A tryptophan sits near the end of a helix in the TipAS antibiotic-recognition domain-containing protein from Clostridia. That protein is our target, and the tryptophan belongs to a broad site of aromatic, aliphatic and charged side chains. Our binder is a helical minibinder of 88 residues.

Here is the target: MKSHETEVRSRWGNTDAYREHEQKTKNYTKEKWTETNDGLMAIFAEFAAVKASGARSDSAEAQALAAKLQAHITENYYTCTGEILAGLGKMYVADERFKNNIDKYGKGTAEFASGAIAIFCGNV

And here is the starting design: GLREAVERALERFAELLSEGRPIEGIAVILEAVDEIAGDDELFEELLERALEIVANNLGAAVGMEASPPGVLEELEEFIRETRERARQ

A model of the two together, with the target as the first chain:
């Protein structure tokens, strides 16, 4: 018997990362989810501030933020390998809806962060 | 009516994403698609607003861990496939 939940799980629920995500977060309260999501978005606000200061994507400040992003995801979501982080960096600029949302912190923030992530992961 | 059902589904979807329950959230959207499949305008509204909710919740998108560049594209495809089945 296949419900919609069963169909969705067959499509997204079987990756190692998603299974780790479920186990890590199974006891998260609504407050913990809010903190975790806010912490993620705060890192993008920091990228915007670093960009606005005139720093480049290869700067020590931008690279520290890429490392902070990887650590935040690993601590709160799932083990964020360099390969996964590189893919997330590409995702942020691949669809205009993601890009525009991130760019609410400042025009060009998504591309700046994506560039810093690519350098951090060695994909320059 | 149907518009009210769409609004409830989108509100519930956003709530479930915020609680780290994206699979249940997407299922709620697909149930709404079954209900409104015959209404072209309402379907396109539901689809666009669902994709925007995901785009506004980067934590949920990270948690879904999808191949670049594809989480919104893959979700749109799944929603459209579901609509096509519902119209048969």

Every structure and every effect of a mutation here comes from computational prediction, with nothing measured.

At the start, the binder's second helix lies along the target's His4, Val8 and Tyr18, and its third meets target Arg97. From the fourth, Leu58 reaches a hydrophobic pocket around target Phe98. The binder's Ile26, Met64, Leu75 and Phe78 gather around that target tryptophan, Trp12. Each variant is built on, and compared with, the best design so far, which I call the current lead.

We begin with alanine 55 to tryptophan and glutamate 74 to tryptophan, and predicted affinity is lower. Position 55 still touches the target's Arg97 and Phe98 but loses its backbone hydrogen bond to Asn101. Position 74 stays against target Trp12 and gives up a salt bridge to Arg11. The large rings may not repay those lost polar interactions, though we cannot divide the blame.

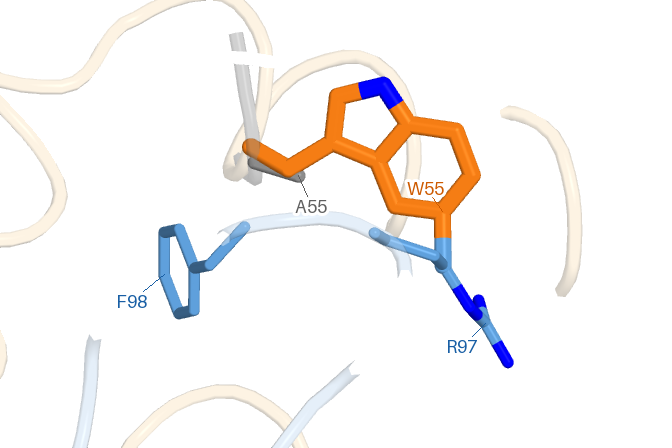
Alanine 55 to tryptophan beside target Arg97 and Phe98, with the old side chain gray, the new one orange and target residues blue. Throughout, dashed lines are the polar contacts of just the one model drawn; a bond that most other predictions lack is treated as absent in the text.

Isoleucine 23 to glutamine, with valine 71 to phenylalanine, ranks about the same. In the second helix, glutamine keeps isoleucine's neighbors and adds hydrogen bonds to the target's Arg9 and Tyr18. Position 71 exchanges target Phe98 for Trp12. New hydrogen bonds must compete with water, which may be why they bring no evident gain.

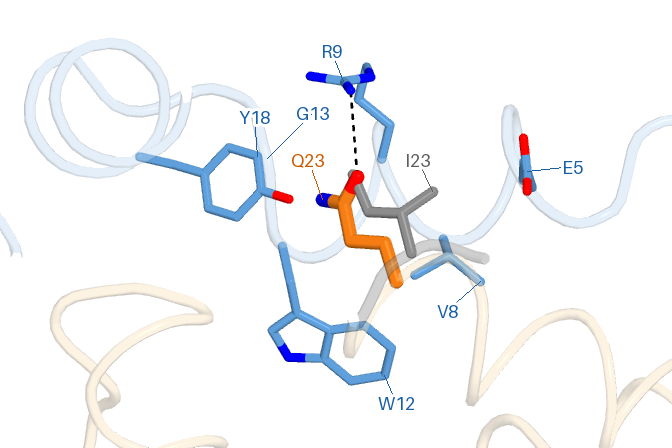
Isoleucine 23 to glutamine among target Val8, Arg9 and Tyr18.

Pairing isoleucine 23 to valine with valine 62 to alanine is predicted to be harmless. The shorter residue at 23 still reaches the target's Val8, Arg9 and Tyr18. In the fourth helix, alanine trades side-chain contact with target Ile73, Tyr77 and Tyr78 for Leu88, while its backbone remains hydrogen-bonded to Tyr78.

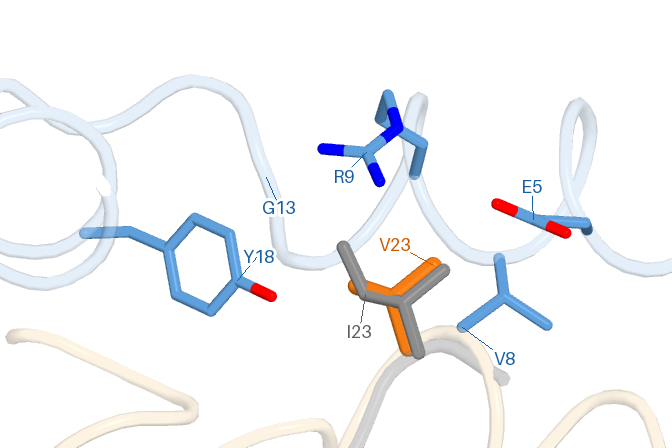
Isoleucine 23 to valine near target Val8, Arg9 and Tyr18.

For valine 62 to serine and glutamate 65 to arginine, the predicted effect is neutral. Serine keeps the backbone bond to target Tyr78 and adds a hydrogen bond to Tyr92, and both new residues touch target Leu88. Elsewhere, binder Glu48 loses its salt bridge to target Arg97, so gains and losses may cancel.

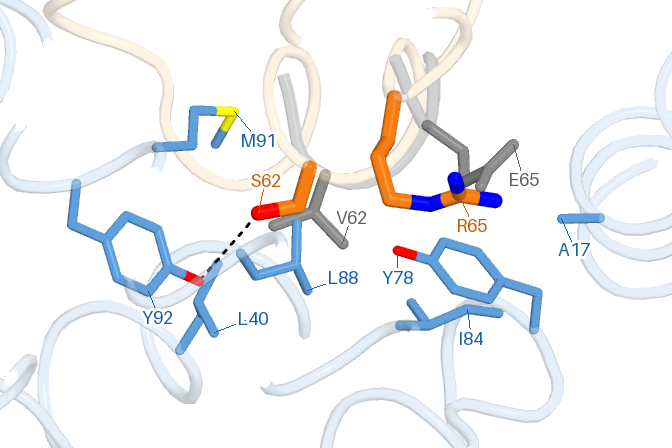
Valine 62 to serine and glutamate 65 to arginine, with target Tyr78, Leu88 and Tyr92.

In the fifth helix, glutamate 77 to arginine and phenylalanine 78 to tyrosine leave predicted affinity about level. Reversing the charge removes a salt bridge to target Arg11. Tyrosine preserves the ring's contacts with the target's Glu7, Val8, Arg11 and Trp12, and its new hydrogen bond to Glu7 perhaps compensates.

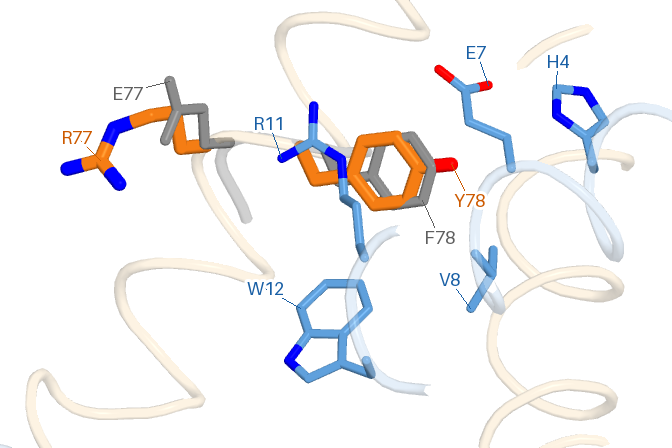
Phenylalanine 78 to tyrosine and glutamate 77 to arginine, opposite target Glu7, Arg11 and Trp12.

Valine 62 to alanine, now with methionine 64 to leucine, ranks alongside the current lead. Alanine again touches target Leu88 and keeps its backbone bond. Leucine takes methionine's place against target Trp12, suggesting that either hydrophobic side chain can serve.

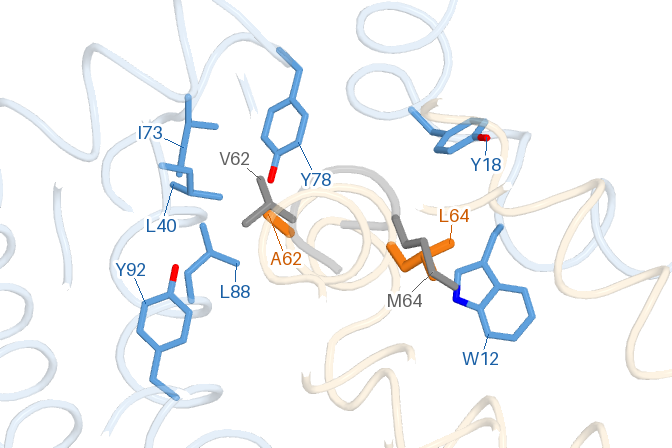
Valine 62 to alanine and methionine 64 to leucine, with target Trp12, Tyr78 and Leu88.

Isoleucine 23 to threonine plus leucine 75 to phenylalanine is predicted to impair binding. Threonine hydrogen-bonds to the target's Tyr18 and Glu22 but no longer nestles against Arg9 and Tyr18, and binder Pro22 also leaves that tyrosine. Phenylalanine, like leucine, touches target Trp12. Poorer cover of Tyr18 or crowding near Trp12 could be responsible.

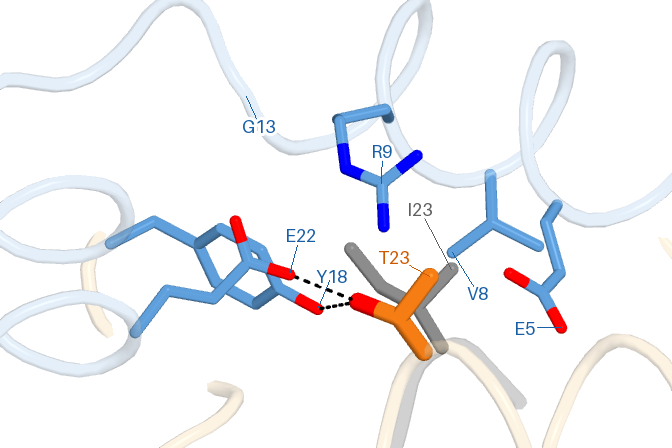
Isoleucine 23 to threonine beside target Val8, Tyr18 and Glu22.

With glycine 20 to isoleucine and glycine 63 to valine, predicted affinity is higher. Both glycines only grazed the target. Isoleucine, in the loop after the first helix, now rests against target His21 and Trp33 and makes a backbone hydrogen bond to His21. Valine, in the fourth helix, meets target Tyr18, His21 and Tyr77. Filling space beside these rings plausibly helps, and both mutations go forward in the current lead.

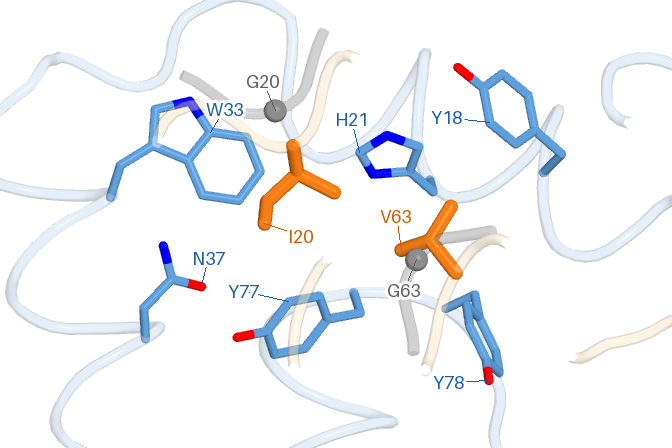
Glycine 63 to valine and glycine 20 to isoleucine among target Tyr18, His21, Trp33 and Tyr77.

Leucine 72 to phenylalanine with leucine 75 to glutamine ranks far lower. Position 72 keeps the target's Asp95 and Phe98 but loses Arg97, and glutamine puts a polar amide against target Trp12. Binder Val71 also parts from target Phe98, and binder Glu74 loses its salt bridge. The fifth helix seems to fit less well overall.

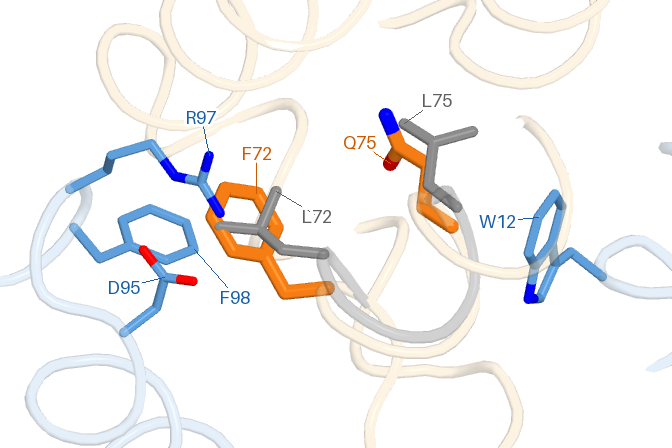
Leucine 72 to phenylalanine and leucine 75 to glutamine, with target Trp12, Asp95, Arg97 and Phe98.

Leucine 58 to proline, on its own, is predicted to be harmful. Leucine contacts the target's Met41, Phe44, Phe98 and Ile102, whereas proline reaches only Met41. The likely cost is an underfilled hydrophobic pocket, and proline's rigid backbone may add to it.

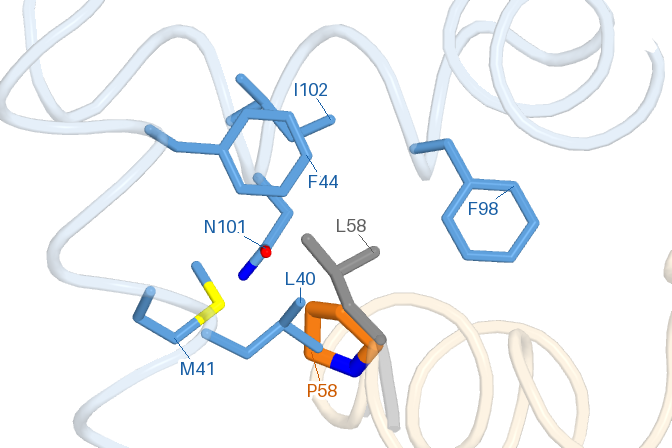
Leucine 58 to proline beside target Met41, Phe44, Phe98 and Ile102.

Next come isoleucine 20 to glycine and valine 62 to alanine, and the predicted effect is positive. Glycine gives up the side-chain contacts but retains the backbone bond to target His21. Alanine keeps target Leu88 and the bond to Tyr78, and binder Val63 now touches that ring too. Alanine 62 appeared in neutral variants earlier, so it may help by making room for Val63, although the mutation at 20 could also be responsible. This becomes the current lead.

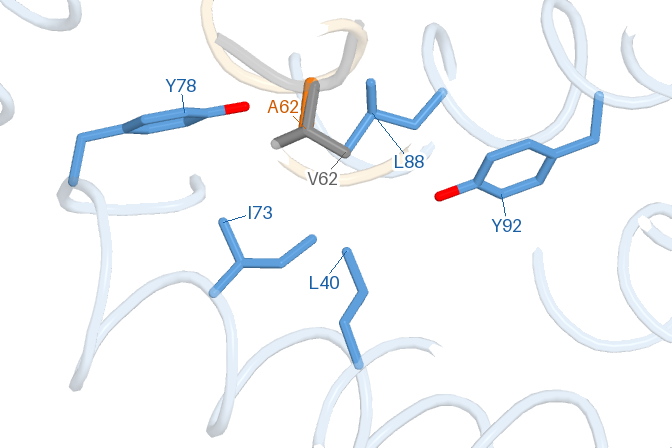
Valine 62 to alanine among target Ile73, Tyr78 and Leu88.

Alanine 66 to glycine and phenylalanine 78 to leucine are together predicted to be harmless. Glycine loses touch with target Tyr78. Leucine no longer reaches target Val8 but still covers Glu7, Arg11 and Trp12, so the binder appears to manage without a ring here.

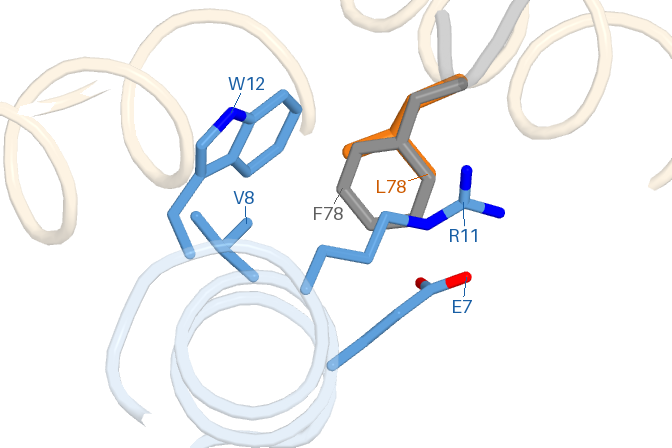
Phenylalanine 78 to leucine opposite target Glu7, Val8, Arg11 and Trp12.

Methionine 64 to leucine with glutamate 65 to tyrosine leaves the ranking essentially unchanged. Leucine again sits against target Trp12. Tyrosine keeps the target's Leu88 and Met91 and adds Gly87, but binder Ala61 and Val63 each shed contact nearby, possibly offsetting the extra surface.

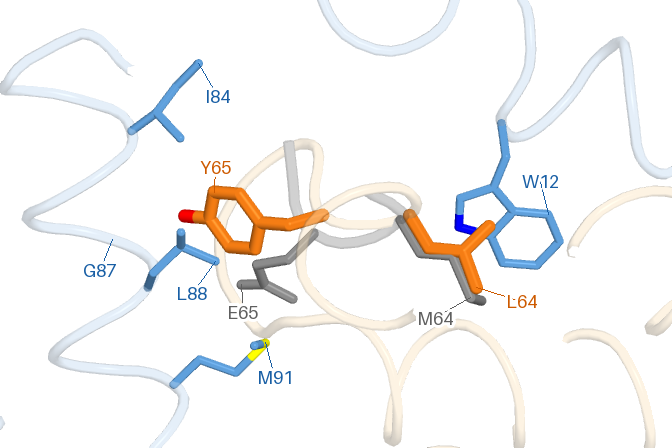
Glutamate 65 to tyrosine and methionine 64 to leucine, with target Trp12, Gly87, Leu88 and Met91.

After glutamate 31 to lysine and methionine 64 to glycine, predicted affinity is far lower. Position 31 only skims target His4 with either charge. Glycine abandons target Trp12 and may loosen the fourth helix, and the binder's Glu48 and Glu52 disengage from target Arg97. Losing methionine is the likelier cause, though this pair does not isolate it.

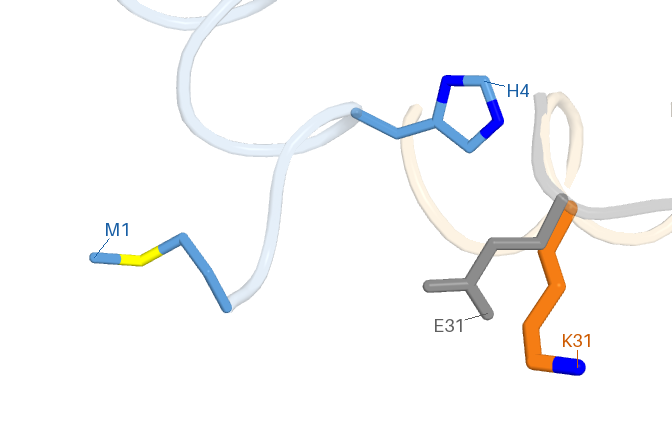
Glutamate 31 to lysine near target Met1 and His4.

Glutamate 31 to tyrosine plus phenylalanine 78 to arginine has a neutral predicted effect. Tyrosine settles against target His4. Arginine keeps only glancing contact with the target's Glu7, Arg11 and Trp12, and binder Glu81 loses its salt bridge to Arg11. Either the tyrosine compensates, or this end of the fifth helix contributes less than its contacts suggest.

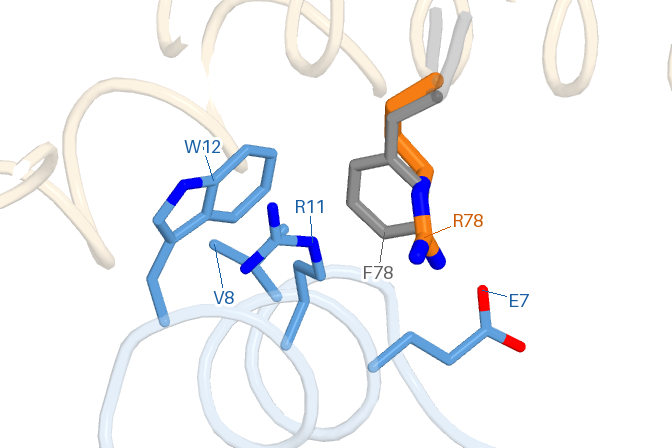
Phenylalanine 78 to arginine facing target Glu7, Val8, Arg11 and Trp12.

Proline 68 to lysine is predicted to improve binding. In the loop before the fifth helix, proline hardly reached target Arg11, while lysine lies against Trp12. Binder Ser67 gains a hydrogen bond to target Thr15, and binder Ala66 meets target Ile84. Lysine's long chain and positive charge suit an aromatic face, and removing proline may let the loop settle. The mutation joins the current lead.

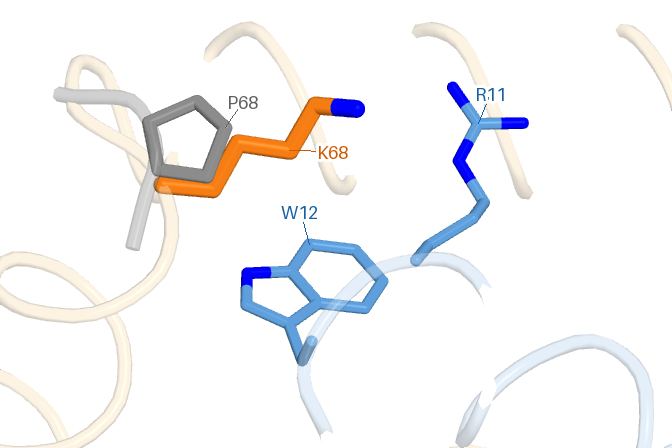
Proline 68 to lysine beside target Arg11 and Trp12.

For aspartate 34 to glycine with leucine 75 to histidine, the predicted effect is negative. Glycine removes the hydrogen bond to target His4 and may weaken the second helix. Histidine touches target Trp12, which leucine by now only brushes, but binder Ile26 loses that ring. New polar contacts elsewhere apparently fail to make up the difference.

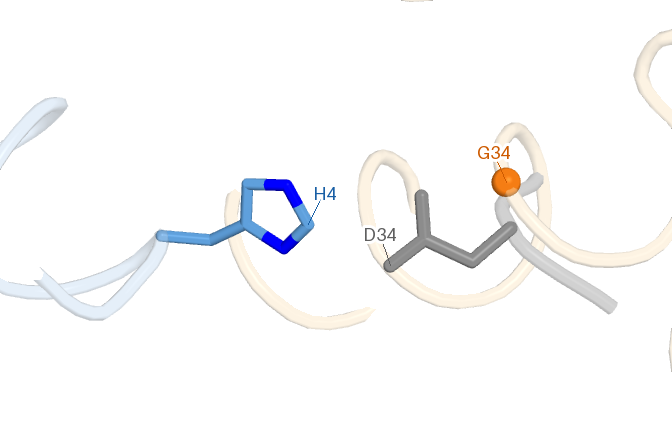
Aspartate 34 to glycine next to target His4.

Glutamate 31 to serine ranks about the same as the current lead. Neither side chain does more than graze target His4, which fits a tolerant position on the rim of the interface.

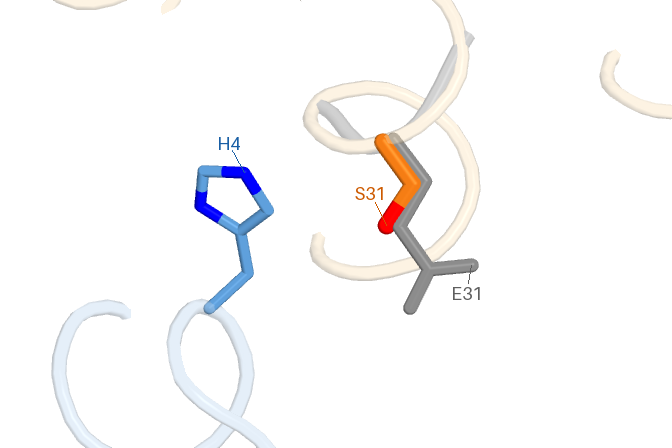
Glutamate 31 to serine near target His4.

Alanine 62 to aspartate is predicted to be harmless. Aspartate keeps the backbone bond to target Tyr78 and the contact with Leu88, and adds a hydrogen bond to Tyr92. The cost of sheltering a charge from water may cancel that gain, and alanine stays.

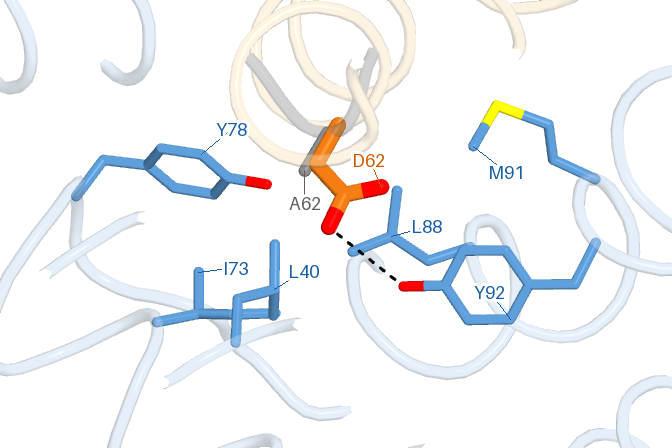
Alanine 62 to aspartate among target Tyr78, Leu88 and Tyr92.

The best design therefore carries valine 62 to alanine, glycine 63 to valine and proline 68 to lysine. It ranks far higher than the start, and its interface is predicted with confidence.

Here is its sequence: GLREAVERALERFAELLSEGRPIEGIAVILEAVDEIAGDDELFEELLERALEIVANNLGAAAVMEASKPGVLEELEEFIRETRERARQ

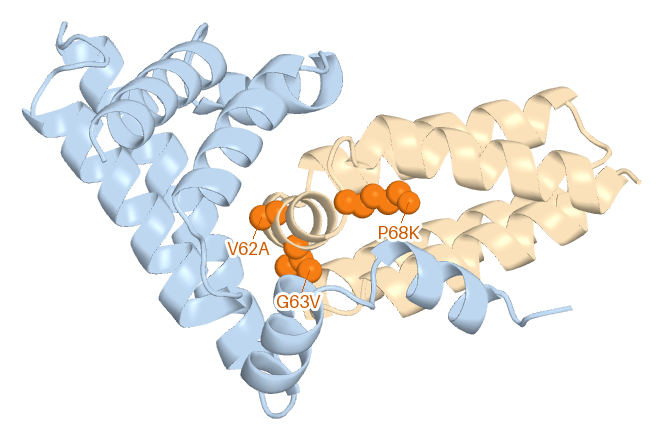
The whole final complex, with the target pale blue, the binder pale orange and the side chains that differ from the start as orange spheres.

So what does this target want? The predictions favor leucine at binder position 58, filling the pocket beside target Phe44 and Phe98. They favor valine at 63, against target Tyr18, His21 and Tyr78, together with a compact neighbor at 62 whose backbone bonds to Tyr78. Around target Trp12, they favor methionine or leucine at 64 and lysine at 68, the only gain traced to a single mutation.

Binder positions 31, 65 and 78 accept varied side chains, and extra hydrogen bonds from 23, 62 or 78 bring no clear predicted benefit. The predictions argue against proline at 58. Less certainly, because the mutations come in pairs, they argue against glycine at 34 or 64, threonine at 23, tryptophans at 55 and 74, and replacing the leucines at 72 and 75. Above all, they favor a filled hydrophobic pocket and well-fitted aliphatic chains against the target's aromatic rings.